# A helical minibinder on the strands of an RHS repeat protein

The starting design was a 93-residue minibinder with four helices. It laid helices 2 and 3 across the strands of its target, a bacterial RHS repeat domain-containing protein, with loops reaching out on either side.

Target sequence: MRRQTDATGRRTAYEYDAYGRLTTLTNENGENYRFRYDVLDRVTEQTDPGGSRRAYGYNALNAVTAVIYGG

Starting binder: MSKEDRLEALEFILDVLLYFRRDPRKYGPELLKDKKARSLLAKAASLDELAEIYPIILNGVSPKRKKGKRISEKELDGYIEEVRKIIEEVKKQ

The two are predicted to dock like this:
Amino acid sequence: MRRQTDATGRRTAYEYDAYGRLTTLTNENGENYRFRYDVLDRVTEQTDPGGSRRAYGYNALNAVTAVIYGG
Amino acid sequence: MSKEDRLEALEFILDVLLYFRRDPRKYGPELLKDKKARSLLAKAASLDELAEIYPIILNGVSPKRKKGKRISEKELDGYIEEVRKIIEEVKKQ
């Protein structure tokens, strides 16, 4: 089971996309972290439960070269 | 996040990297089956100290990587050392 719902409807779960990449991670409080990926399977954006965003930039060697915060 | 919470998440990430290092054919999808591990992984997602390392963790917990680059043992050892240094610095604050 990759998803659970308790009596209050809260979820403690994780989800993958069709390519097996982690797209949702749910903490013990039912709060979701979400992840988006580029065509090279590199995470490009993380969205925190409050809606704050962290975006990642990469160079040609796949090293993180920029981390941009928004929200 | 308190110093104690930060250290807990940092030490968890160190354990994950060491887990990847000891058995490179086992990806960390097994970690996501444990509710406490999911909570600690989520706490680590909020740590700026880990921002450049966290993508490696996300790759390691993803079971089906078609054409992504594999992290070398040398690169993984470098990240392990970096996390160890971060932990020691936080302990001294």

All structures and binding effects here were model predictions, and experiments might tell a different story.

On helix 2, the binder's Ala42 and Ala45 sat against the target's Tyr33. On helix 3, Tyr54, Pro55 and Leu58 covered a hydrophobic patch formed by the target's Phe35, Val43 and Tyr56. Between these helices, the binder's Asp48 made a salt bridge to the target's Arg54. Each trial made substitutions in the best design so far, called the template.

## The loop after helix 3, and helix 4

Trial 1, K69R, increased predicted affinity. The binder's lysine, in the loop after helix 3, had only grazed the target's Asn62, whereas arginine rested against it, perhaps helped by its broad, flat guanidinium group. The binder's Ser39 also gained a hydrogen bond to the target's Glu28. This variant became the template.

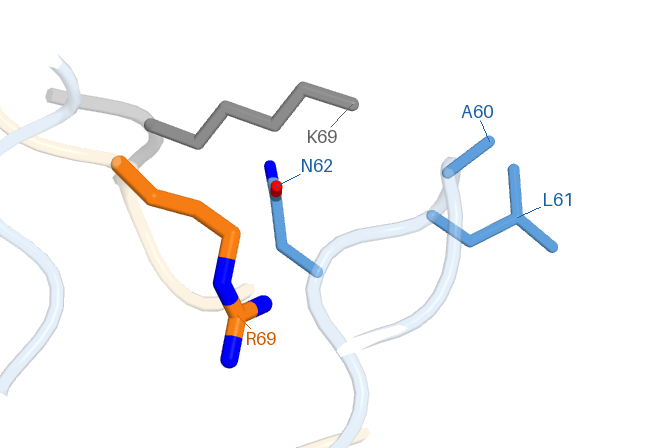
K69R beside the target's Ala60, Leu61 and Asn62, with the old side chain gray, the new one orange and target residues blue. Each close-up shows one of several predicted models, with close polar atoms joined by dashes; the text goes by what most predictions agree on, which may be fewer bonds.

Trial 2, E75Q, left predicted affinity about the same. The glutamate on helix 4 had no stable contact, and glutamine merely brushed the target's Leu61 and Ala63, so charge seemed to matter little here. The template was unchanged.

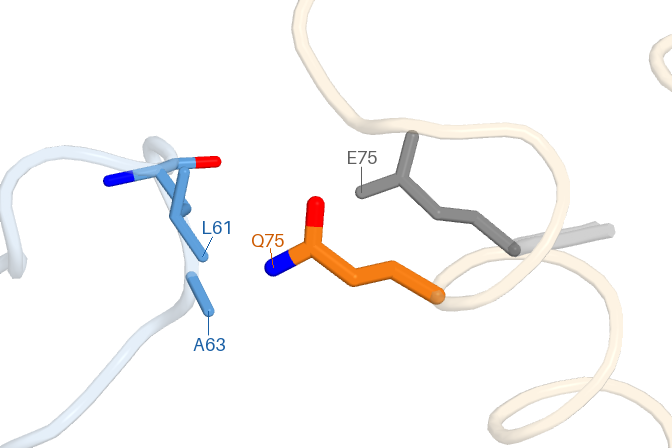
E75Q with the target's Leu61 and Ala63.

## The middle of helices 2 and 3

Trial 3, L18E + Y54F, was favored by the calculation. Binder position 18, on helix 1, had no lasting target contact before or after. Phenylalanine lay against the target's Phe35 just as tyrosine had, and shedding the hydroxyl may have suited that hydrophobic patch, though neither substitution was tested alone. The binder's Leu41 also settled onto the target's Leu25. Both substitutions were carried forward.

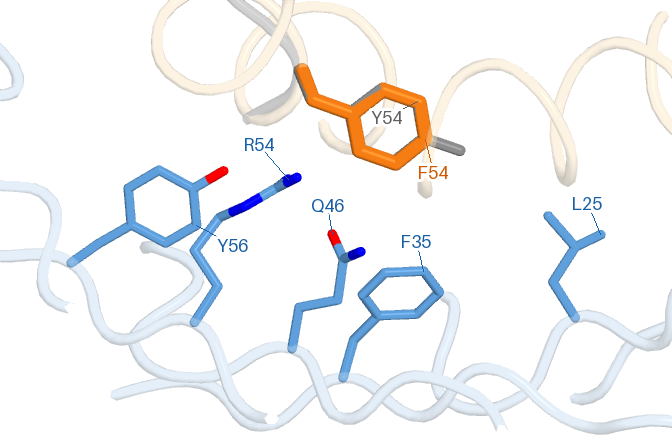
Y54F among the target's Phe35, Gln46, Arg54 and Tyr56.

Trial 4, K33Y + A45R + S46V + F54M, was far less likely to bind, by the model, which found no reliable placement for it. In the template, Ala45 had fitted against the target's Tyr33, Ser46 had hydrogen-bonded to it, and Phe54 had met the target's Phe35. Crowding by arginine, loss of the hydroxyl or loss of the ring could each have contributed.

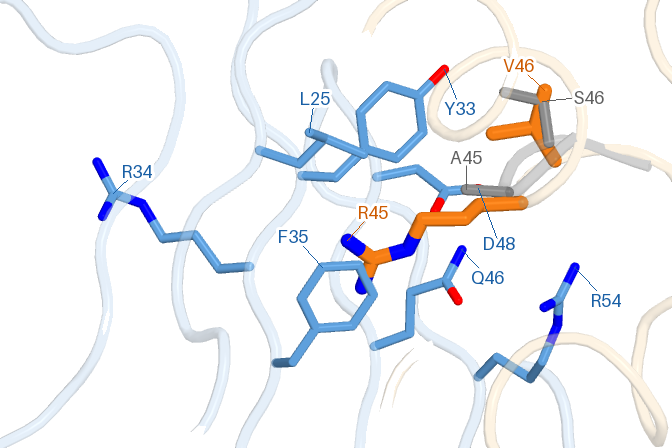
A45R and S46V laid onto the template's pose, near the target's Tyr33, Gln46 and Arg54.

Trial 5, F54A + K67M, gave a poorer predicted binder. Alanine lost the contact with the target's Phe35 and scarcely reached its Tyr56. Methionine, like the lysine before it, only skimmed the target's loop around Asp41. The missing ring seemed the likelier cause, and the template stayed.

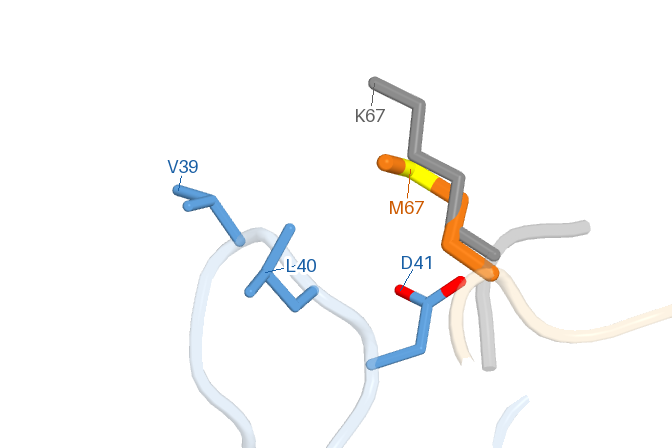
K67M beside the target's Val39, Leu40 and Asp41.

## The start of helix 3 and the flanking loops

In trial 6, D5E + A51L + K64H + R69Y, predicted affinity decreased sharply. The binder's Ala51 had touched the target's Arg54 and made a backbone hydrogen bond to its Tyr56. Leucine reached the target's Val67 and Tyr69 but lost that bond, and histidine loosened the contact with the target's Gly20. The new tyrosine still met the target's Asn62, while binder position 5 stayed clear. The added hydrophobic contact did not rescue the combination.

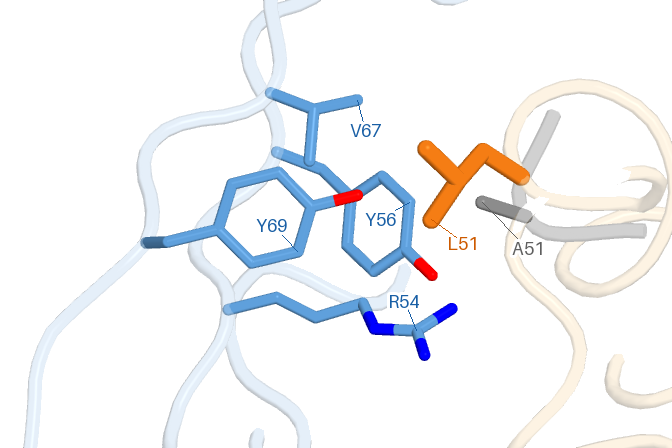
A51L among the target's Arg54, Tyr56, Val67 and Tyr69.

Trial 7, L32I + A42S + S46Q + L47M, was strongly disfavored by the calculation. Isoleucine, in the loop before helix 2, kept the target's Tyr14 and Tyr16 but lost its Leu22. Serine gave up alanine's contact with the target's Leu25 and its backbone hydrogen bond to Tyr33. Glutamine still bonded to that tyrosine, and binder position 47 remained marginal. Weaker packing on the two leucines was a plausible cost.

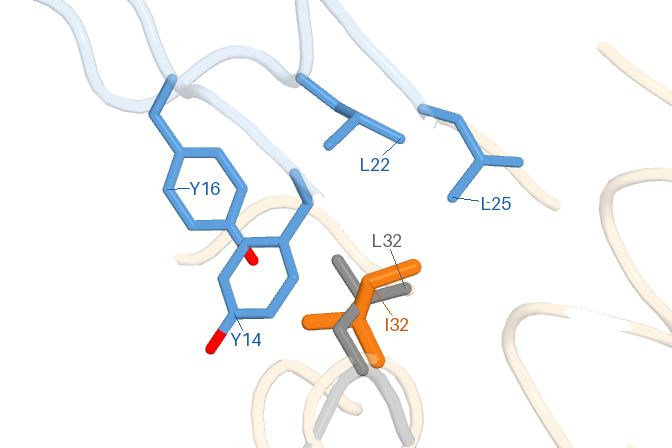
L32I with the target's Tyr14, Tyr16, Leu22 and Leu25.

Trial 8, L32M + K33S + L58N + K67E, produced a much poorer predicted binder. Asparagine traded leucine's packing on the target's Phe35 and Val43 for a hydrogen bond to its Tyr37, probably a costly exchange in a hydrophobic patch. Methionine lost the target's Tyr16, serine lost its Met1, and glutamate made no stable contact where lysine had brushed its Asp41.

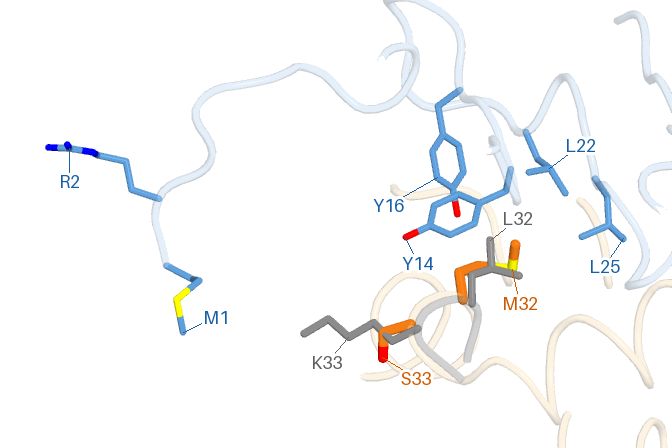
L32M and K33S near the target's Met1, Tyr14, Tyr16 and Leu22.

With trial 9, A51W + P63V, predicted affinity decreased steeply. Tryptophan lay on the target's Val64 and Val67, giving up alanine's contacts with Arg54 and Tyr56. Valine, just after helix 3, kept proline's contact with the target's Tyr16 and added a backbone hydrogen bond to its Gly20. The bulky ring may have shifted the binder.

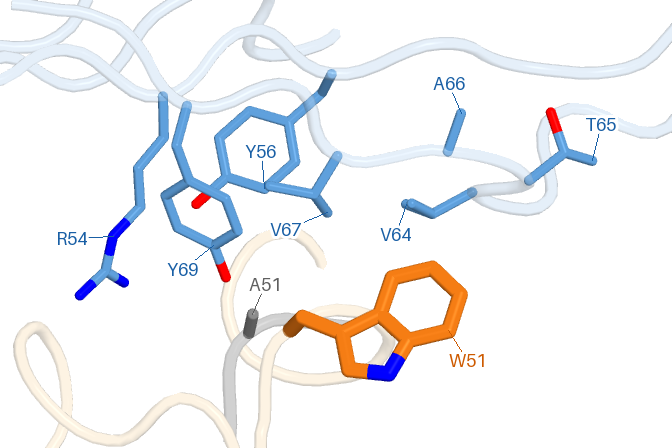
A51W among the target's Arg54, Tyr56, Val64 and Val67.

Trial 10, A51K + P55N + K66M + R69Q, was much less likely to bind, by the model, and had no dependable pose. Lysine put a positive charge where alanine had touched the target's Arg54, and polar asparagine replaced a proline seated on the target's Val43 and Tyr56. Either might have hurt, as might losing the arginine that met the target's Asn62.

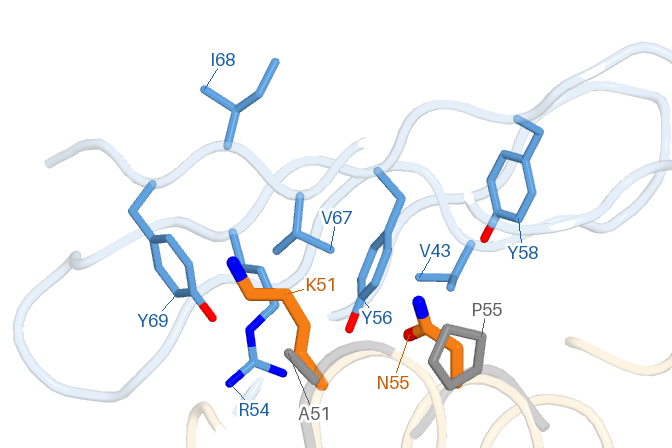
P55N and A51K laid onto the template's pose, near the target's Val43, Arg54 and Tyr56.

## Helix 3 and its neighbors

Trial 11, F54I + I86M, was heavily disfavored by the calculation, with no trustworthy pose. The binder's Ile86, on helix 4, had made no regular target contact, although changing it could have affected the fold. More plausibly, branched isoleucine could not replace a flat ring against the target's Phe35. The design from trial 3 remained the template.

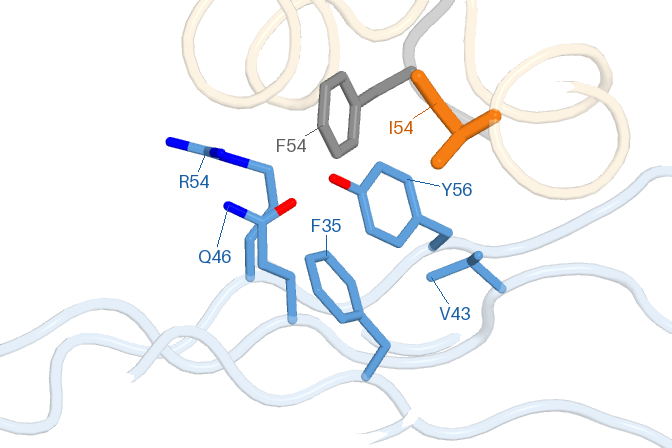
F54I with the target's Phe35, Val43 and Tyr56.

Trial 12, K35G + R38V + A51D + S62Y, gave a better predicted binder. Aspartate formed a salt bridge with the target's Arg54 and a hydrogen bond to its Tyr69, a natural chemical match. On helix 2, glycine gained a backbone hydrogen bond to the target's Gln4, and valine met its Thr12 and Tyr14, where arginine had met Ala13 and Tyr14. Tyrosine lost serine's contacts with the target's Arg21 and Leu22. No single substitution could be credited, and all four entered the template.

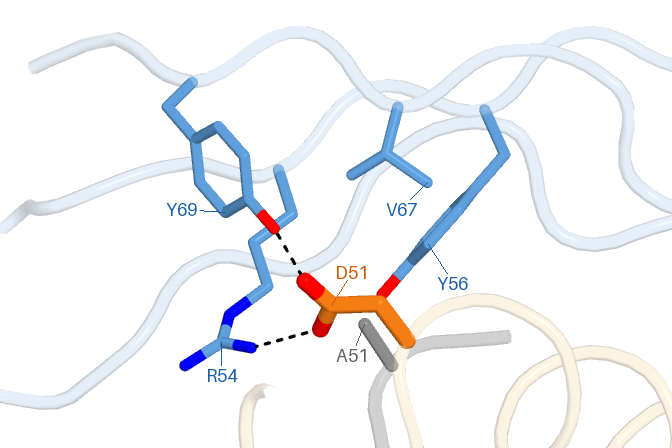
A51D among the target's Arg54, Tyr56, Val67 and Tyr69.

Trial 13, P63V, increased predicted affinity again. Proline had by now only a faint contact with the target's Gly20, whereas valine nestled against its Arg21 and Tyr37. The binder's Tyr62 also found the target's Leu22, perhaps because the backbone was freer. Valine was kept, and its success pointed to tryptophan as the trouble in trial 9, although the templates differed.

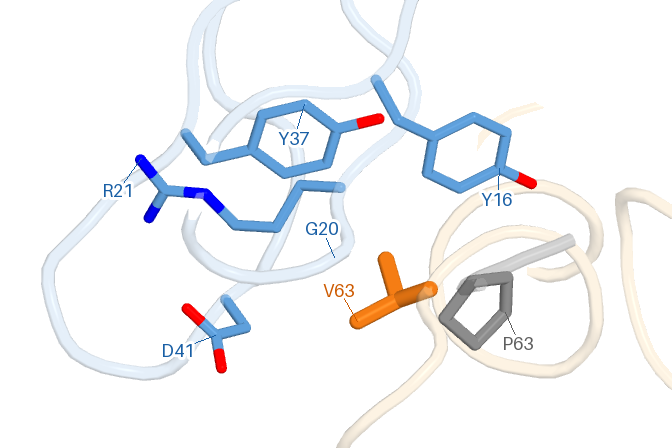
P63V with the target's Gly20, Arg21 and Tyr37.

## Around the hydrophobic patch

Trial 14, A45D + R65L + K67Y + R69H, made a far poorer predicted binder that the model could not place with confidence. Aspartate brought charge to the close fit between the binder's Ala45 and the target's Tyr33. The loop also lost three basic residues, including Lys67, which had touched the target's Asp41, and Arg69, which had hydrogen-bonded to the backbone of its Leu61. These effects could not be separated.

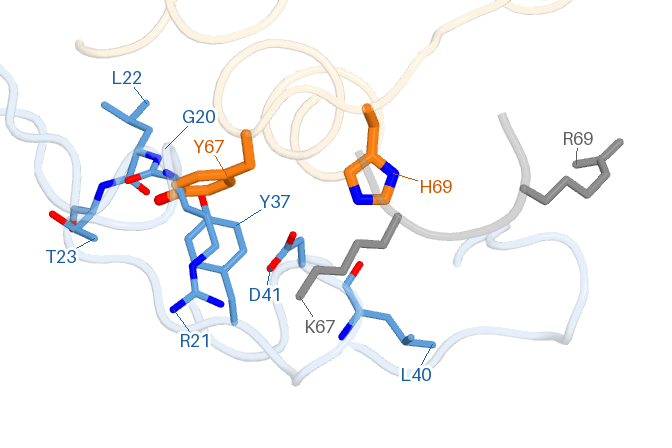
K67Y and R69H laid onto the template's pose, with the target's Arg21, Tyr37, Leu40 and Asp41.

For trial 15, L32W + A45V + E52R + K64R, predicted affinity decreased greatly, and no credible pose emerged. Every substitution enlarged a binder residue already in contact: Leu32 with the target's Tyr14, Ala45 with Tyr33, Glu52 with Val64, and Lys64 with Gly20. Crowding was one possible explanation.

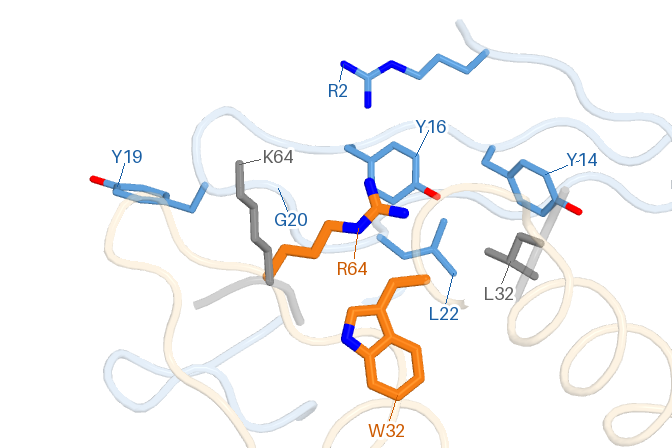
K64R and L32W near the target's Tyr14, Tyr16 and Gly20.

Trial 16, E52R alone, was also strongly disfavored by the calculation and lacked a reliable pose. This substitution could therefore have sufficed to undo trial 15. The glutamate's packing on the target's Val64 did not explain so large an effect, though the charge reversal may have been unwelcome on a face bearing the target's Arg54.

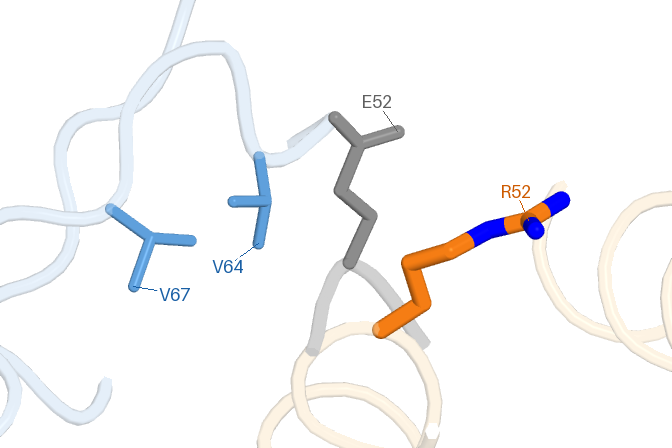
E52R beside the target's Val64 and Val67.

Trial 17, L32I + E75P, was less likely to bind, by the model. Isoleucine kept the target's Tyr14 but lost leucine's backbone hydrogen bond to its Gln4. Proline lost a faint contact with the target's Leu61 and may have strained helix 4. The template stayed.

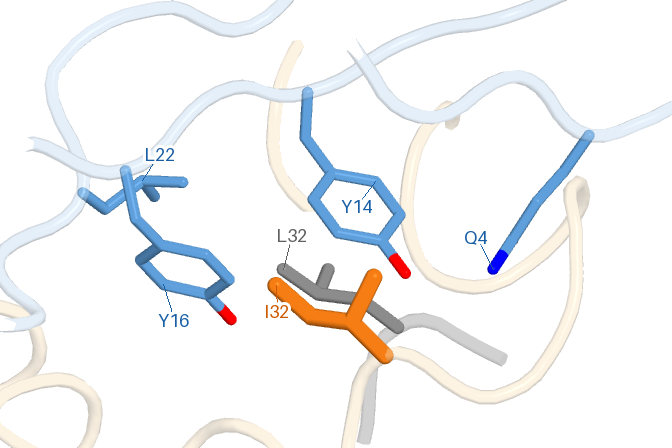
L32I with the target's Gln4, Tyr14, Tyr16 and Leu22.

Trial 18, D51S, made little difference to predicted affinity. Serine kept the target's Val67 but lost both the salt bridge to Arg54 and the hydrogen bond to Tyr69. Those bonds were apparently dispensable, so small size may have mattered more than charge. Aspartate was retained.

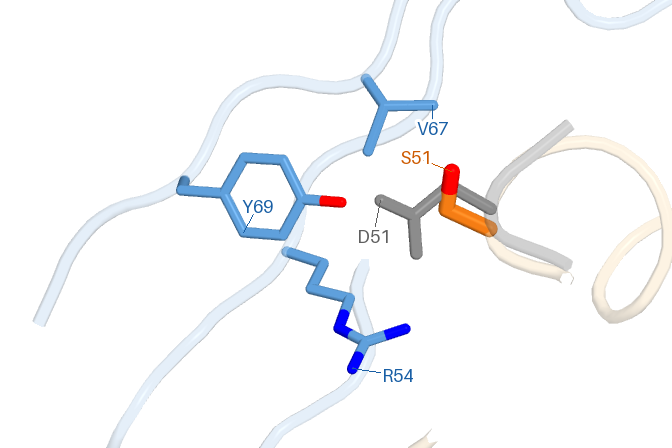
D51S with the target's Arg54, Val67 and Tyr69.

## The whole interface

The best design came from trial 13 and carried L18E + K35G + R38V + A51D + Y54F + S62Y + P63V + K69R. It was a far better predicted binder than the start, with a confidently modelled interface.

Final binder: MSKEDRLEALEFILDVLEYFRRDPRKYGPELLKDGKAVSLLAKAASLDELDEIFPIILNGVYVKRKKGRRISEKELDGYIEEVRKIIEEVKKQ

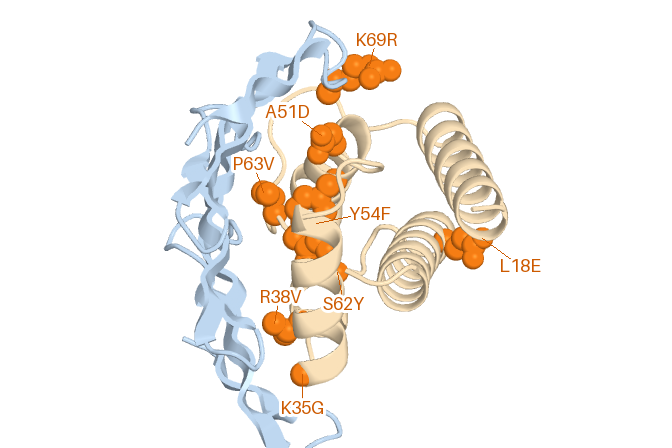
The final complex, with the target pale blue, the binder pale orange and side chains that differ from the start as orange spheres.

The predictions favored a hydrophobic center on binder helix 3, with Phe54, Pro55 and Leu58 covering the target's Phe35, Val43 and Tyr56. They favored small alanines at binder positions 42 and 45 against the target's Tyr33, and Leu32 against its Tyr14. These preferences were inferred from combined substitutions. Near the target's Arg54, the binder's Asp48 kept its salt bridge, and position 51 accepted aspartate or serine about equally.

Single substitutions gave firmer evidence, favoring valine at binder position 63, against the target's Arg21 and Tyr37, and arginine at 69, against its loop at Leu61 and Asn62. The clearest thing to avoid was arginine in place of the binder's Glu52. The calculation also disfavored every combination that enlarged binder position 45, put a large side chain at 51, removed the aromatic ring at 54, or made 55 or 58 polar.